Client: My target is a PsbP C-terminal domain-containing protein from the PVC group: MKYCVSTLAAAAVMLGGFASAEEPVQMKLGEGHIIFTVAPEFKKEVPANRIIEFEFSATGEDAEKSDGRMTAMGAGGSLEANVARWMAQFQQPDGSKTEDKAKVTKEQIAGQTVHTVDISGTYADGRPFGPKVQKEDYRMLAAIIMTEKYGNYFIKFYGPEDTIKKNEAAFKKTISSLEVK

The starting design is a 94-residue minibinder: GIEEIYEELKEELKKVDDPKEIDAKMAKAFVKFIKEKGHDPGNIPEEKLDELMIEFLEEAKEKLGPLFLKAVDDIFETLPEAFLEYLKSEGLIQ

This is the structural model for those sequences.
Amino acid sequence: MKYCVSTLAAAAVMLGGFASAEEPVQMKLGEGHIIFTVAPEFKKEVPANRIIEFEFSATGEDAEKSDGRMTAMGAGGSLEANVARWMAQFQQPDGSKTEDKAKVTKEQIAGQTVHTVDISGTYADGRPFGPKVQKEDYRMLAAIIMTEKYGNYFIKFYGPEDTIKKNEAAFKKTISSLEVK
Amino acid sequence: GIEEIYEELKEELKKVDDPKEIDAKMAKAFVKFIKEKGHDPGNIPEEKLDELMIEFLEEAKEKLGPLFLKAVDDIFETLPEAFLEYLKSEGLIQ
Repeated sequence: MKYCVSTLAAAAVMLGGFASAEEPVQMKLGEGHIIFTVAPEFKKEVPANRIIEFEFSATGEDAEKSDGRMTAMGAGGSLEANVARWMAQFQQPDGSKTEDKAKVTKEQIAGQTVHTVDISGTYADGRPFGPKVQKEDYRMLAAIIMTEKYGNYFIKFYGPEDTIKKNEAAFKKTISSLEVK
Repeated sequence: GIEEIYEELKEELKKVDDPKEIDAKMAKAFVKFIKEKGHDPGNIPEEKLDELMIEFLEEAKEKLGPLFLKAVDDIFETLPEAFLEYLKSEGLIQ
């Protein structure tokens, strides 16, 4: 990667992140054809890697618990395969199967099919090849946007259940803002 | 070299639509990538495997263009079964 920092002098006027909390943040996916207006509860973050197109955080009511994490990316794979892998990240405290507890629904938004996934339980957190850390009382809300022309987009929002509950309306508002241009 | 790995993968991915075959071909390309970077597949710490996988996928996103969407699930925290089976067959993981 050879991006040289070009020092253009104008930046001093733009001190102090005055804008991002007050101005609407947009996620522009699919080369700008797929647009969401992100609710202000979601603070923009630098994505963990370049496979993830956008990343945000959201706070809960308990400062000792992790923030919620929201990511967005275009991806392949079937709806069923991706949802099955997400369900496999969760175990139910009562020993029941996650697929029997998860909620998957379908709706049309801006003329596109959107599936919403809602999974709760003990979450296996970790990298693919390393050990997992079991995190109790976690929840994932996800939206899969299946477009006719621009591919499929996956928006996941997960964290401690109370954090997800606090920000659930903000997540739904963000998904409902979908525009296709 | 590295470029040949992605060109071969691109041509292979054009010919398949079965998710398990796609996952296995991605895993095969990843093993070639590891070897080309000078690593012995049977002797890589798990943290380094994670780093190499992210590097591989980031470059694959650039090199494969639209085919990347065909080939990559949301996998950075979990991996497809066929991907893992191929890695096991090559001795990278148990």

How does it sit?

Consultant: The binder's third helix lies against target loops, with E46, L49, D50 and M53 around the target's F129, and L57, E58 and K61 by its I51. After the fourth helix, a binder loop follows the target's G76 and G77 and offers acidic side chains to its R85 and K156. All the structures and binding outcomes here are computed predictions, not measurements.

Client: What does E77V do in that binder loop?

Consultant: It is predicted to leave binding about the same. Glutamate forms salt bridges with the target's R69 and K156, while valine rests against its Q89 and K132. Those bridges seem dispensable, or the new packing offsets them. The starting design remains the template, the best design so far, on which each mutant is built.

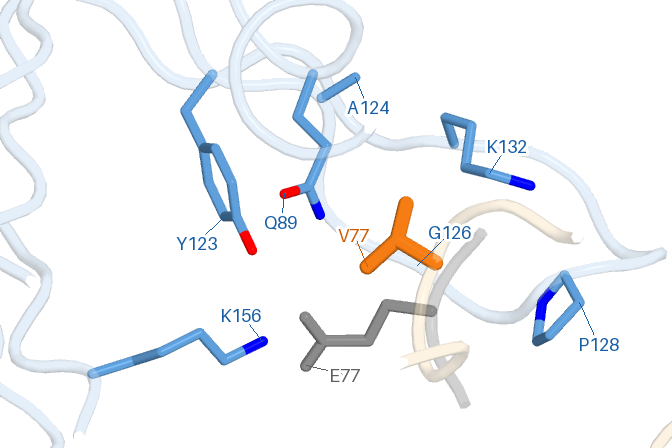
E77V is shown near the target's Q89, K132 and K156, with the old side chain gray, the new one orange and target residues blue. Throughout, dashed lines are the polar contacts of just the one model drawn; only those that persist from model to model count as bonds in the text.

Client: And P66R, in the fourth helix, with D74E in the loop?

Consultant: The pair is predicted to stabilize the complex, and both mutations enter the template. Proline has no lasting target contact, while arginine grazes the target's K149 and Y150. E74 keeps aspartate's hydrogen bonds to the target's N82 and W86 and its salt bridge to K156, adding packing against M73, W86 and F154. The extra methylene plausibly fills this site better, though neither mutation is tested alone.

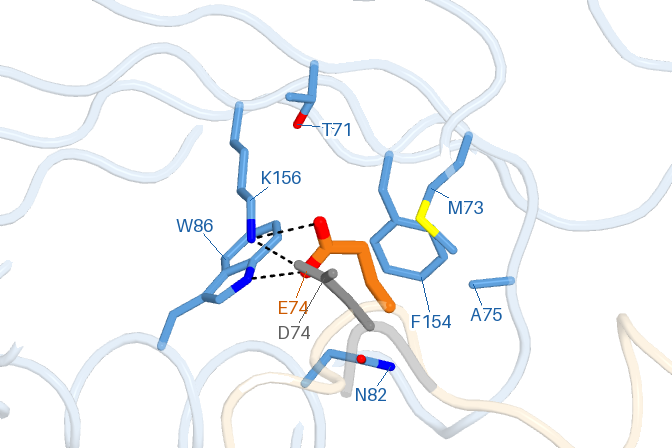
D74E is shown among the target's M73, N82, W86, F154 and K156.

Client: What about E58R in the third helix, with E74D?

Consultant: This mutant is expected to hurt greatly, and no reliable placement on the target emerges. In the template, E58 pairs with the target's R50, so arginine would bring like charges together. Since the starting design accommodates D74, I suspect the charge reversal, but shortening E74 may contribute.

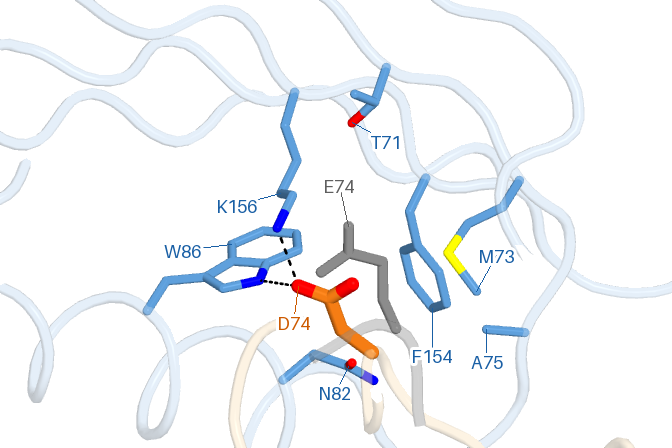
E74D is shown with the target's M73, W86, F154 and K156.

Client: How does P80F fare in the fifth helix?

Consultant: It is predicted to diminish binding sharply. Proline lies against the target's R85, whereas phenylalanine meets its P128 and F129. The binder's D50 loses its hydrogen bonds to the backbone of the target's F129 and G130, suggesting that the bulky ring disturbs an already occupied patch.

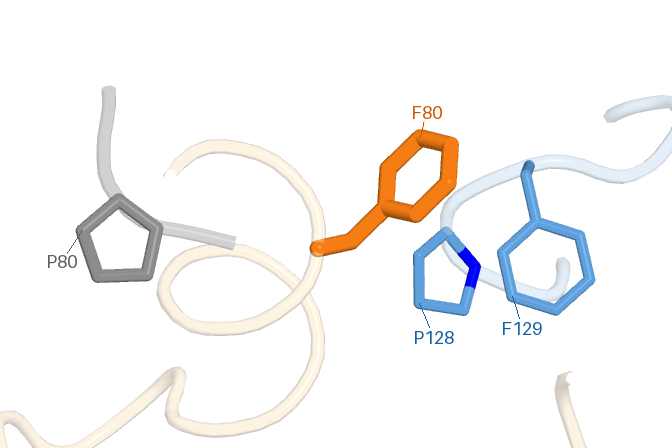
P80F is shown by the target's P128 and F129, with the old binder laid onto the new pose.

Client: And L87F, further along that helix?

Consultant: The mutation is predicted to destabilize the complex. Leucine touches the target's F129, but phenylalanine finds no lasting partner, and the binder's E46 also leaves F129. The flat ring may fit poorly where leucine sits.

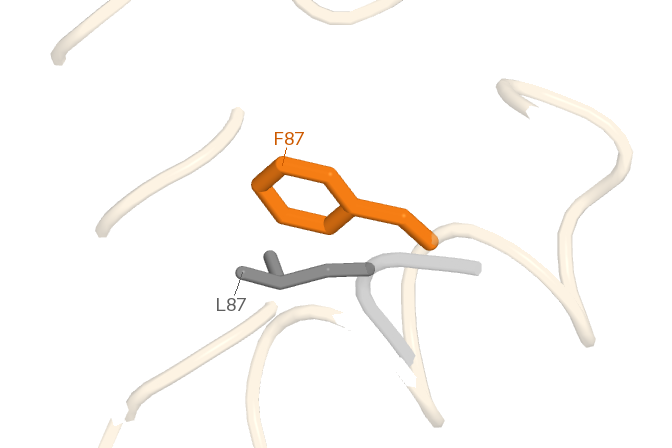
L87F is shown with the old binder laid onto the new pose and no target residue close enough to draw.

Client: What happens with R66L and the loop mutation F76M?

Consultant: Predicted binding hardly moves, so the template stays. Leucine gives up arginine's light touch on the target's K149 and Y150. Methionine keeps phenylalanine's contact with the target's I51 but drops I52 and M73. Apparently a flexible hydrophobic side chain can serve at 76, and R66 is not essential.

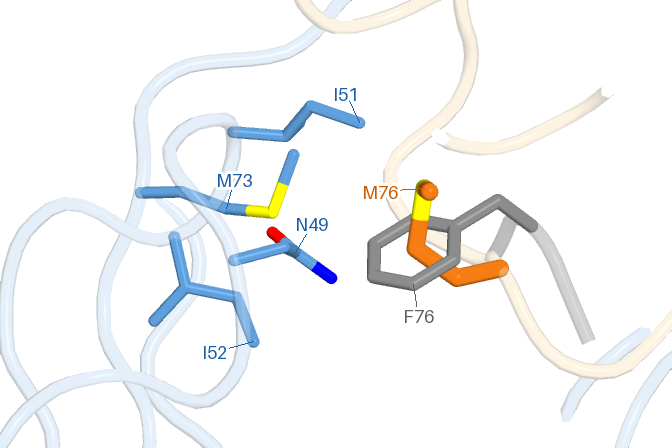
F76M is shown with the target's N49, I51, I52 and M73.

Client: How about E74W with L79Q, in the fifth helix?

Consultant: Together they are expected to hurt badly. Tryptophan only brushes the target's R85, abandoning glutamate's bonds to N82, W86 and K156. Glutamine loses leucine's packing against the target's P128 and F129. Either losing a charged anchor or making a greasy contact polar could be responsible.

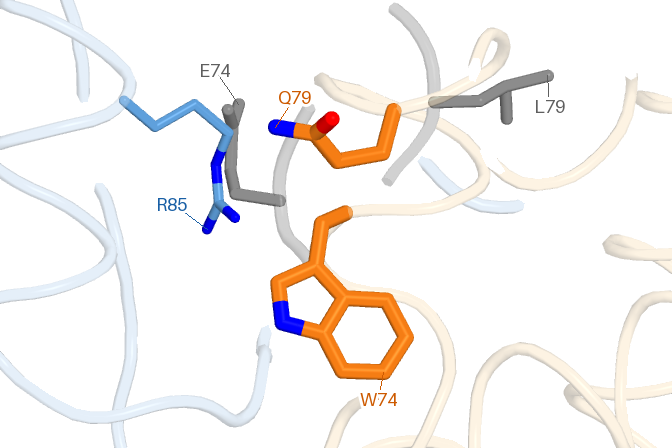
E74W and L79Q are shown with the target's R85, the old binder laid onto the new pose.

Client: What of F68Q, in the fourth helix, with L87I?

Consultant: This combination is predicted to diminish binding. F68 lightly touches the target's I51 and G74, and L87 meets its F129, but neither replacement holds a contact. The binder repositions, losing the backbone bond from V72 to the target's G76. Both substitutions tried at 87 lose F129, hinting that leucine's shape matters, although F68Q may share the blame.

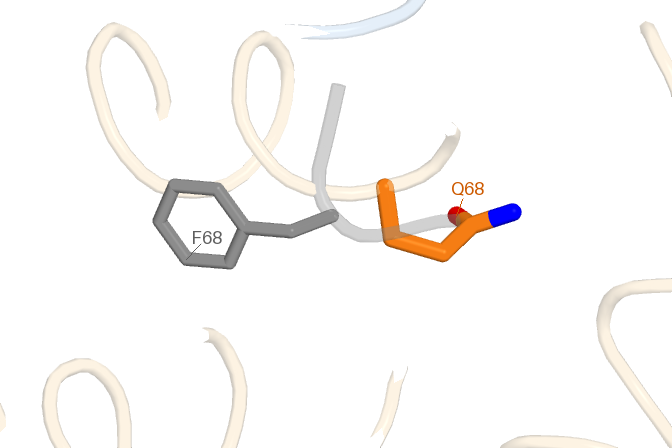
F68Q is shown with the old binder laid onto the new pose and no target residue within drawing range.

Client: And E46H, in the third helix?

Consultant: It is expected neither to help nor to hurt. Histidine keeps glutamate's packing against the target's F129 and adds a hydrogen bond to that residue's backbone. The extra bond brings no evident advantage, and E46 stays.

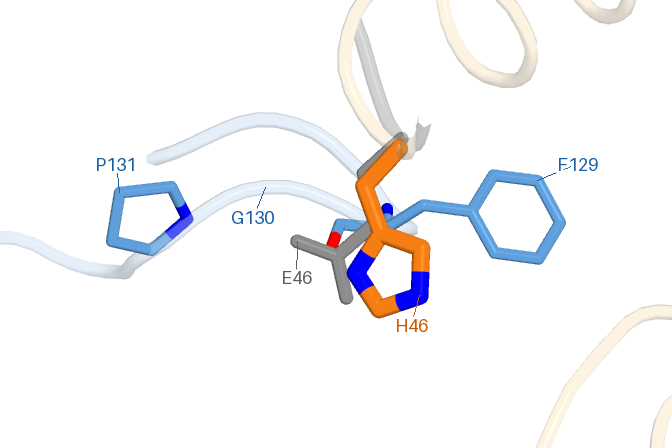
E46H is shown beside the target's F129, G130 and P131.

Client: What does V72N do in the loop?

Consultant: It is predicted to boost binding, and it joins P66R and D74E in the template. Valine makes a backbone hydrogen bond with the target's G76, while asparagine only skims M73, A75, G76, G77 and N82. The binder settles differently, however: its P19 reaches the target's G77, and its E46 and D50 form salt bridges with R127. Asparagine readily adopts turn conformations, so the benefit may come indirectly through the loop's shape.

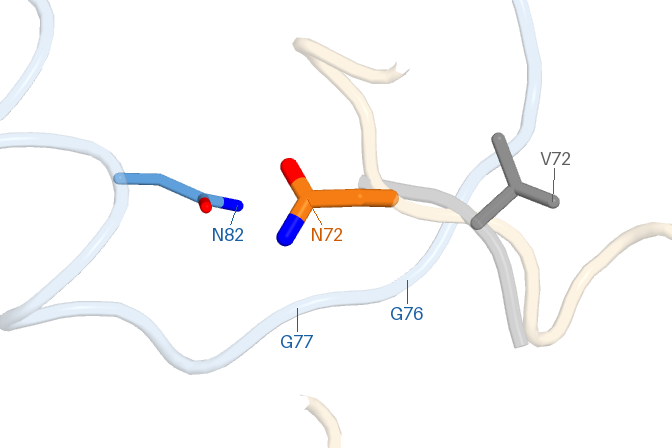
V72N is shown near the target's G76, G77 and N82.

Client: How does D50I fare in the third helix?

Consultant: A large drop in binding is predicted. Aspartate pairs with the target's R127 and hydrogen-bonds to the F129 backbone. Isoleucine can do neither and simply leans on F129, while the binder's E46 loses its own bridge to R127. Despite the aromatic neighbor, this position seems to need polar bonding.

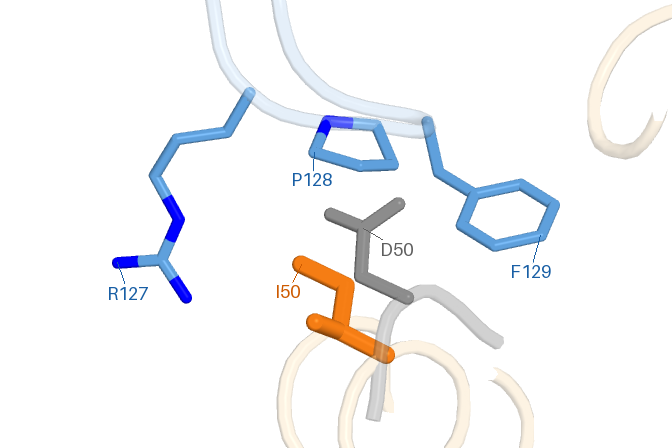
D50I is shown with the target's R127, P128 and F129.

Client: What about L49M in that helix, with N72Y?

Consultant: The mutant is predicted to destabilize the complex severely. Methionine touches the target's F129 as leucine does. Tyrosine trades asparagine's light contacts for packing against the target's I51 and a backbone bond with G76. The binder moves, losing the P19 contact and E46 bridge that arrived with V72N. That points toward tyrosine's bulk, without clearing L49M.

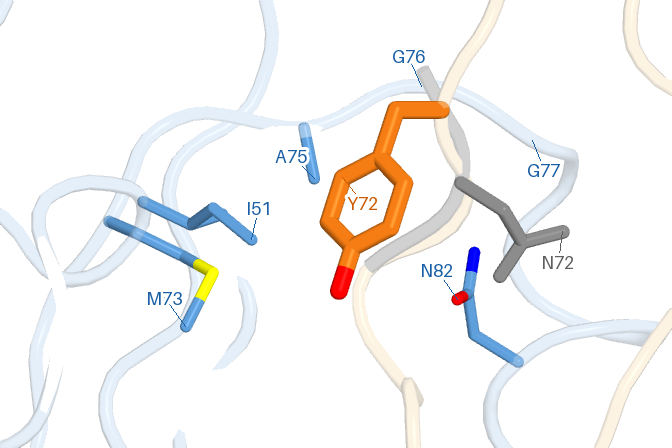
N72Y is shown with the target's I51, M73, G76 and N82.

Client: And F30M, in the second helix, with D50S?

Consultant: These mutations are expected to hurt. Methionine preserves phenylalanine's contact with the target's F129. Serine hydrogen-bonds to the target's P128 backbone instead of F129's, and has no charge to offer R127. This fits a preference for an acid at 50, though F30M's share is unknown.

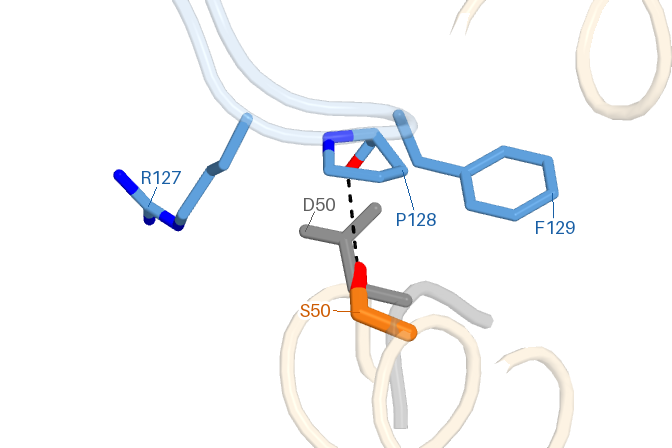
D50S is shown with the target's R127, P128 and F129.

Client: What does L49F do?

Consultant: The complex is predicted to be about as stable as before. Phenylalanine loses leucine's contact with the target's F129, and the binder's F30, E46 and D50 lose contacts there too. Meanwhile, the binder's K61 regains packing with the target's I51 and a salt bridge with E53, which may compensate. L49 stays.

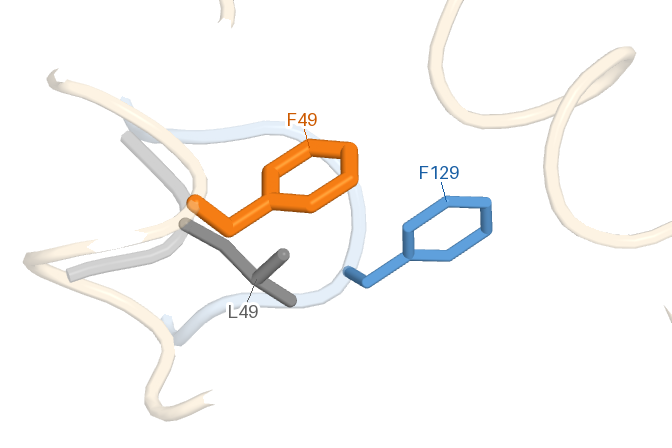
L49F is shown with the target's F129.

Client: And D73P, in the loop?

Consultant: It is expected to make little difference, leaving the template unchanged. Aspartate bonds with the target's G76, W86 and K156 and touches F154. Proline gives up those bonds but nestles against the target's A75, N82 and F154. Packing and a stiffer loop might make up the loss.

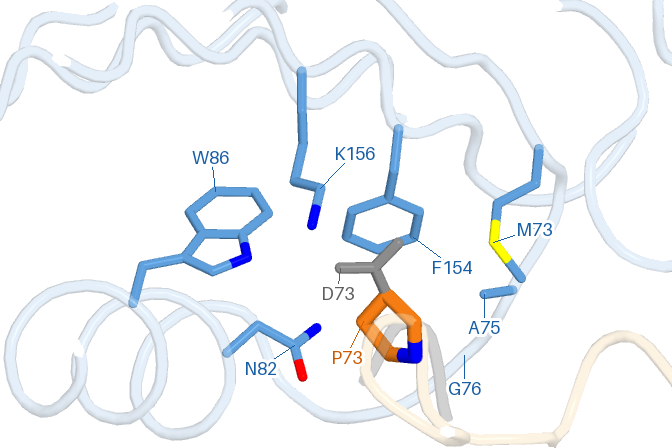
D73P is shown among the target's A75, N82, W86, F154 and K156.

Client: How does T78W do in the fifth helix?

Consultant: The larger residue is predicted to diminish binding. Both side chains lie against the target's R85, so tryptophan gains no new partner. Elsewhere, the binder's P19 leaves the target's G77, and the backbone bond to G76 passes from the binder's A71 to N72. The bulk may nudge the loop, but the contacts give no clear cause.

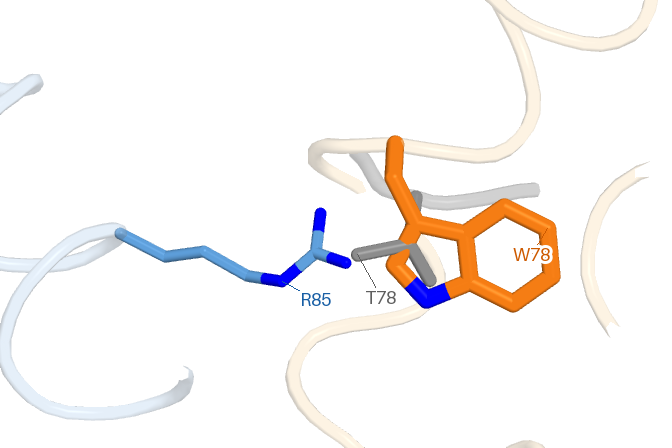
T78W is shown beside the target's R85.

Client: What about E46M with K70Q, in the fourth helix?

Consultant: They are predicted to destabilize the complex greatly. Methionine keeps glutamate's contact with the target's F129 but cannot pair with R127. Glutamine, like lysine, just grazes the target's G76 and G77, while the binder's E77 loses its bridge to R85. Losing the charge at 46 is a plausible cause, but K70Q is not ruled out. E46H was tolerated, though in a template where E46 had no bridge to R127.

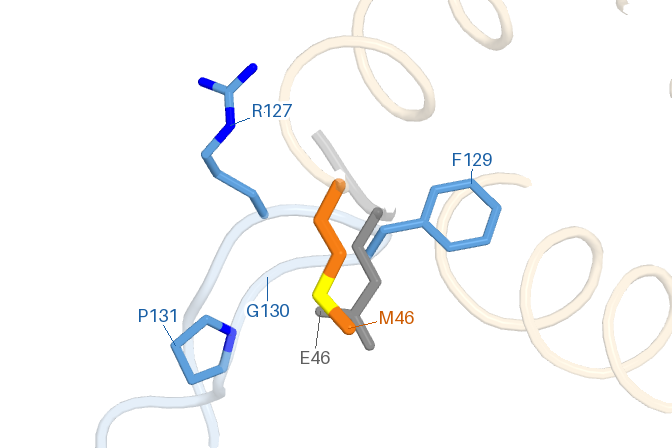
E46M is shown with the target's R127, F129, G130 and P131.

Client: Which design comes out best overall?

Consultant: The template carrying P66R, V72N and D74E, which has a confidently modelled interface and is predicted to bind far better than the start: GIEEIYEELKEELKKVDDPKEIDAKMAKAFVKFIKEKGHDPGNIPEEKLDELMIEFLEEAKEKLGRLFLKANDEIFETLPEAFLEYLKSEGLIQ

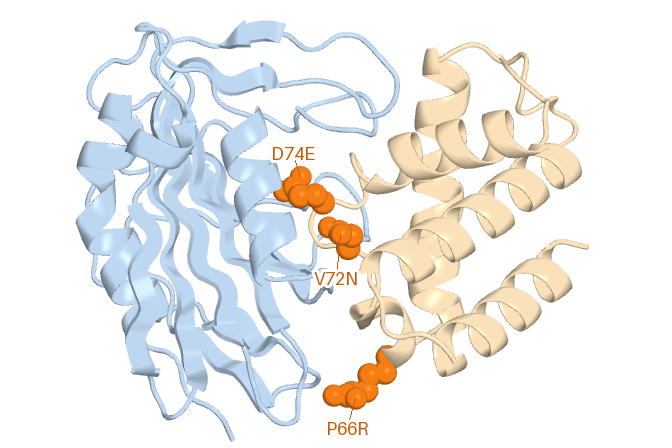
The whole final complex is shown with the target pale blue, the binder pale orange and the side chains that differ from the start as orange spheres.

Client: So what does this target want from a binder?

Consultant: The predictions favor hydrophobic packing flanked by acids. The binder's F30, L49, M53, P80 and F83 gather around the target's F129, while L57, F68 and F76 cover its I51. Acids at binder positions 46 and 50 meet the target's R127, and one at 58 meets R50, with the clearest evidence for aspartate at 50. In the binder loop, the preferred arrangement has glutamate at 74 reaching the target's W86 and K156, asparagine at 72, and backbone hydrogen bonds to the target's G76.

Binder positions 46, 49, 66, 73, 76 and 77 each tolerate a substitution in at least one template. The predictions argue against isoleucine at 50 and large aromatics at 78, 80 or 87. Less certainly, because those mutations come in pairs, they also disfavor aromatics at 72 or 74, a positive charge at 58, methionine at 46, and polar replacements at 68 or 79.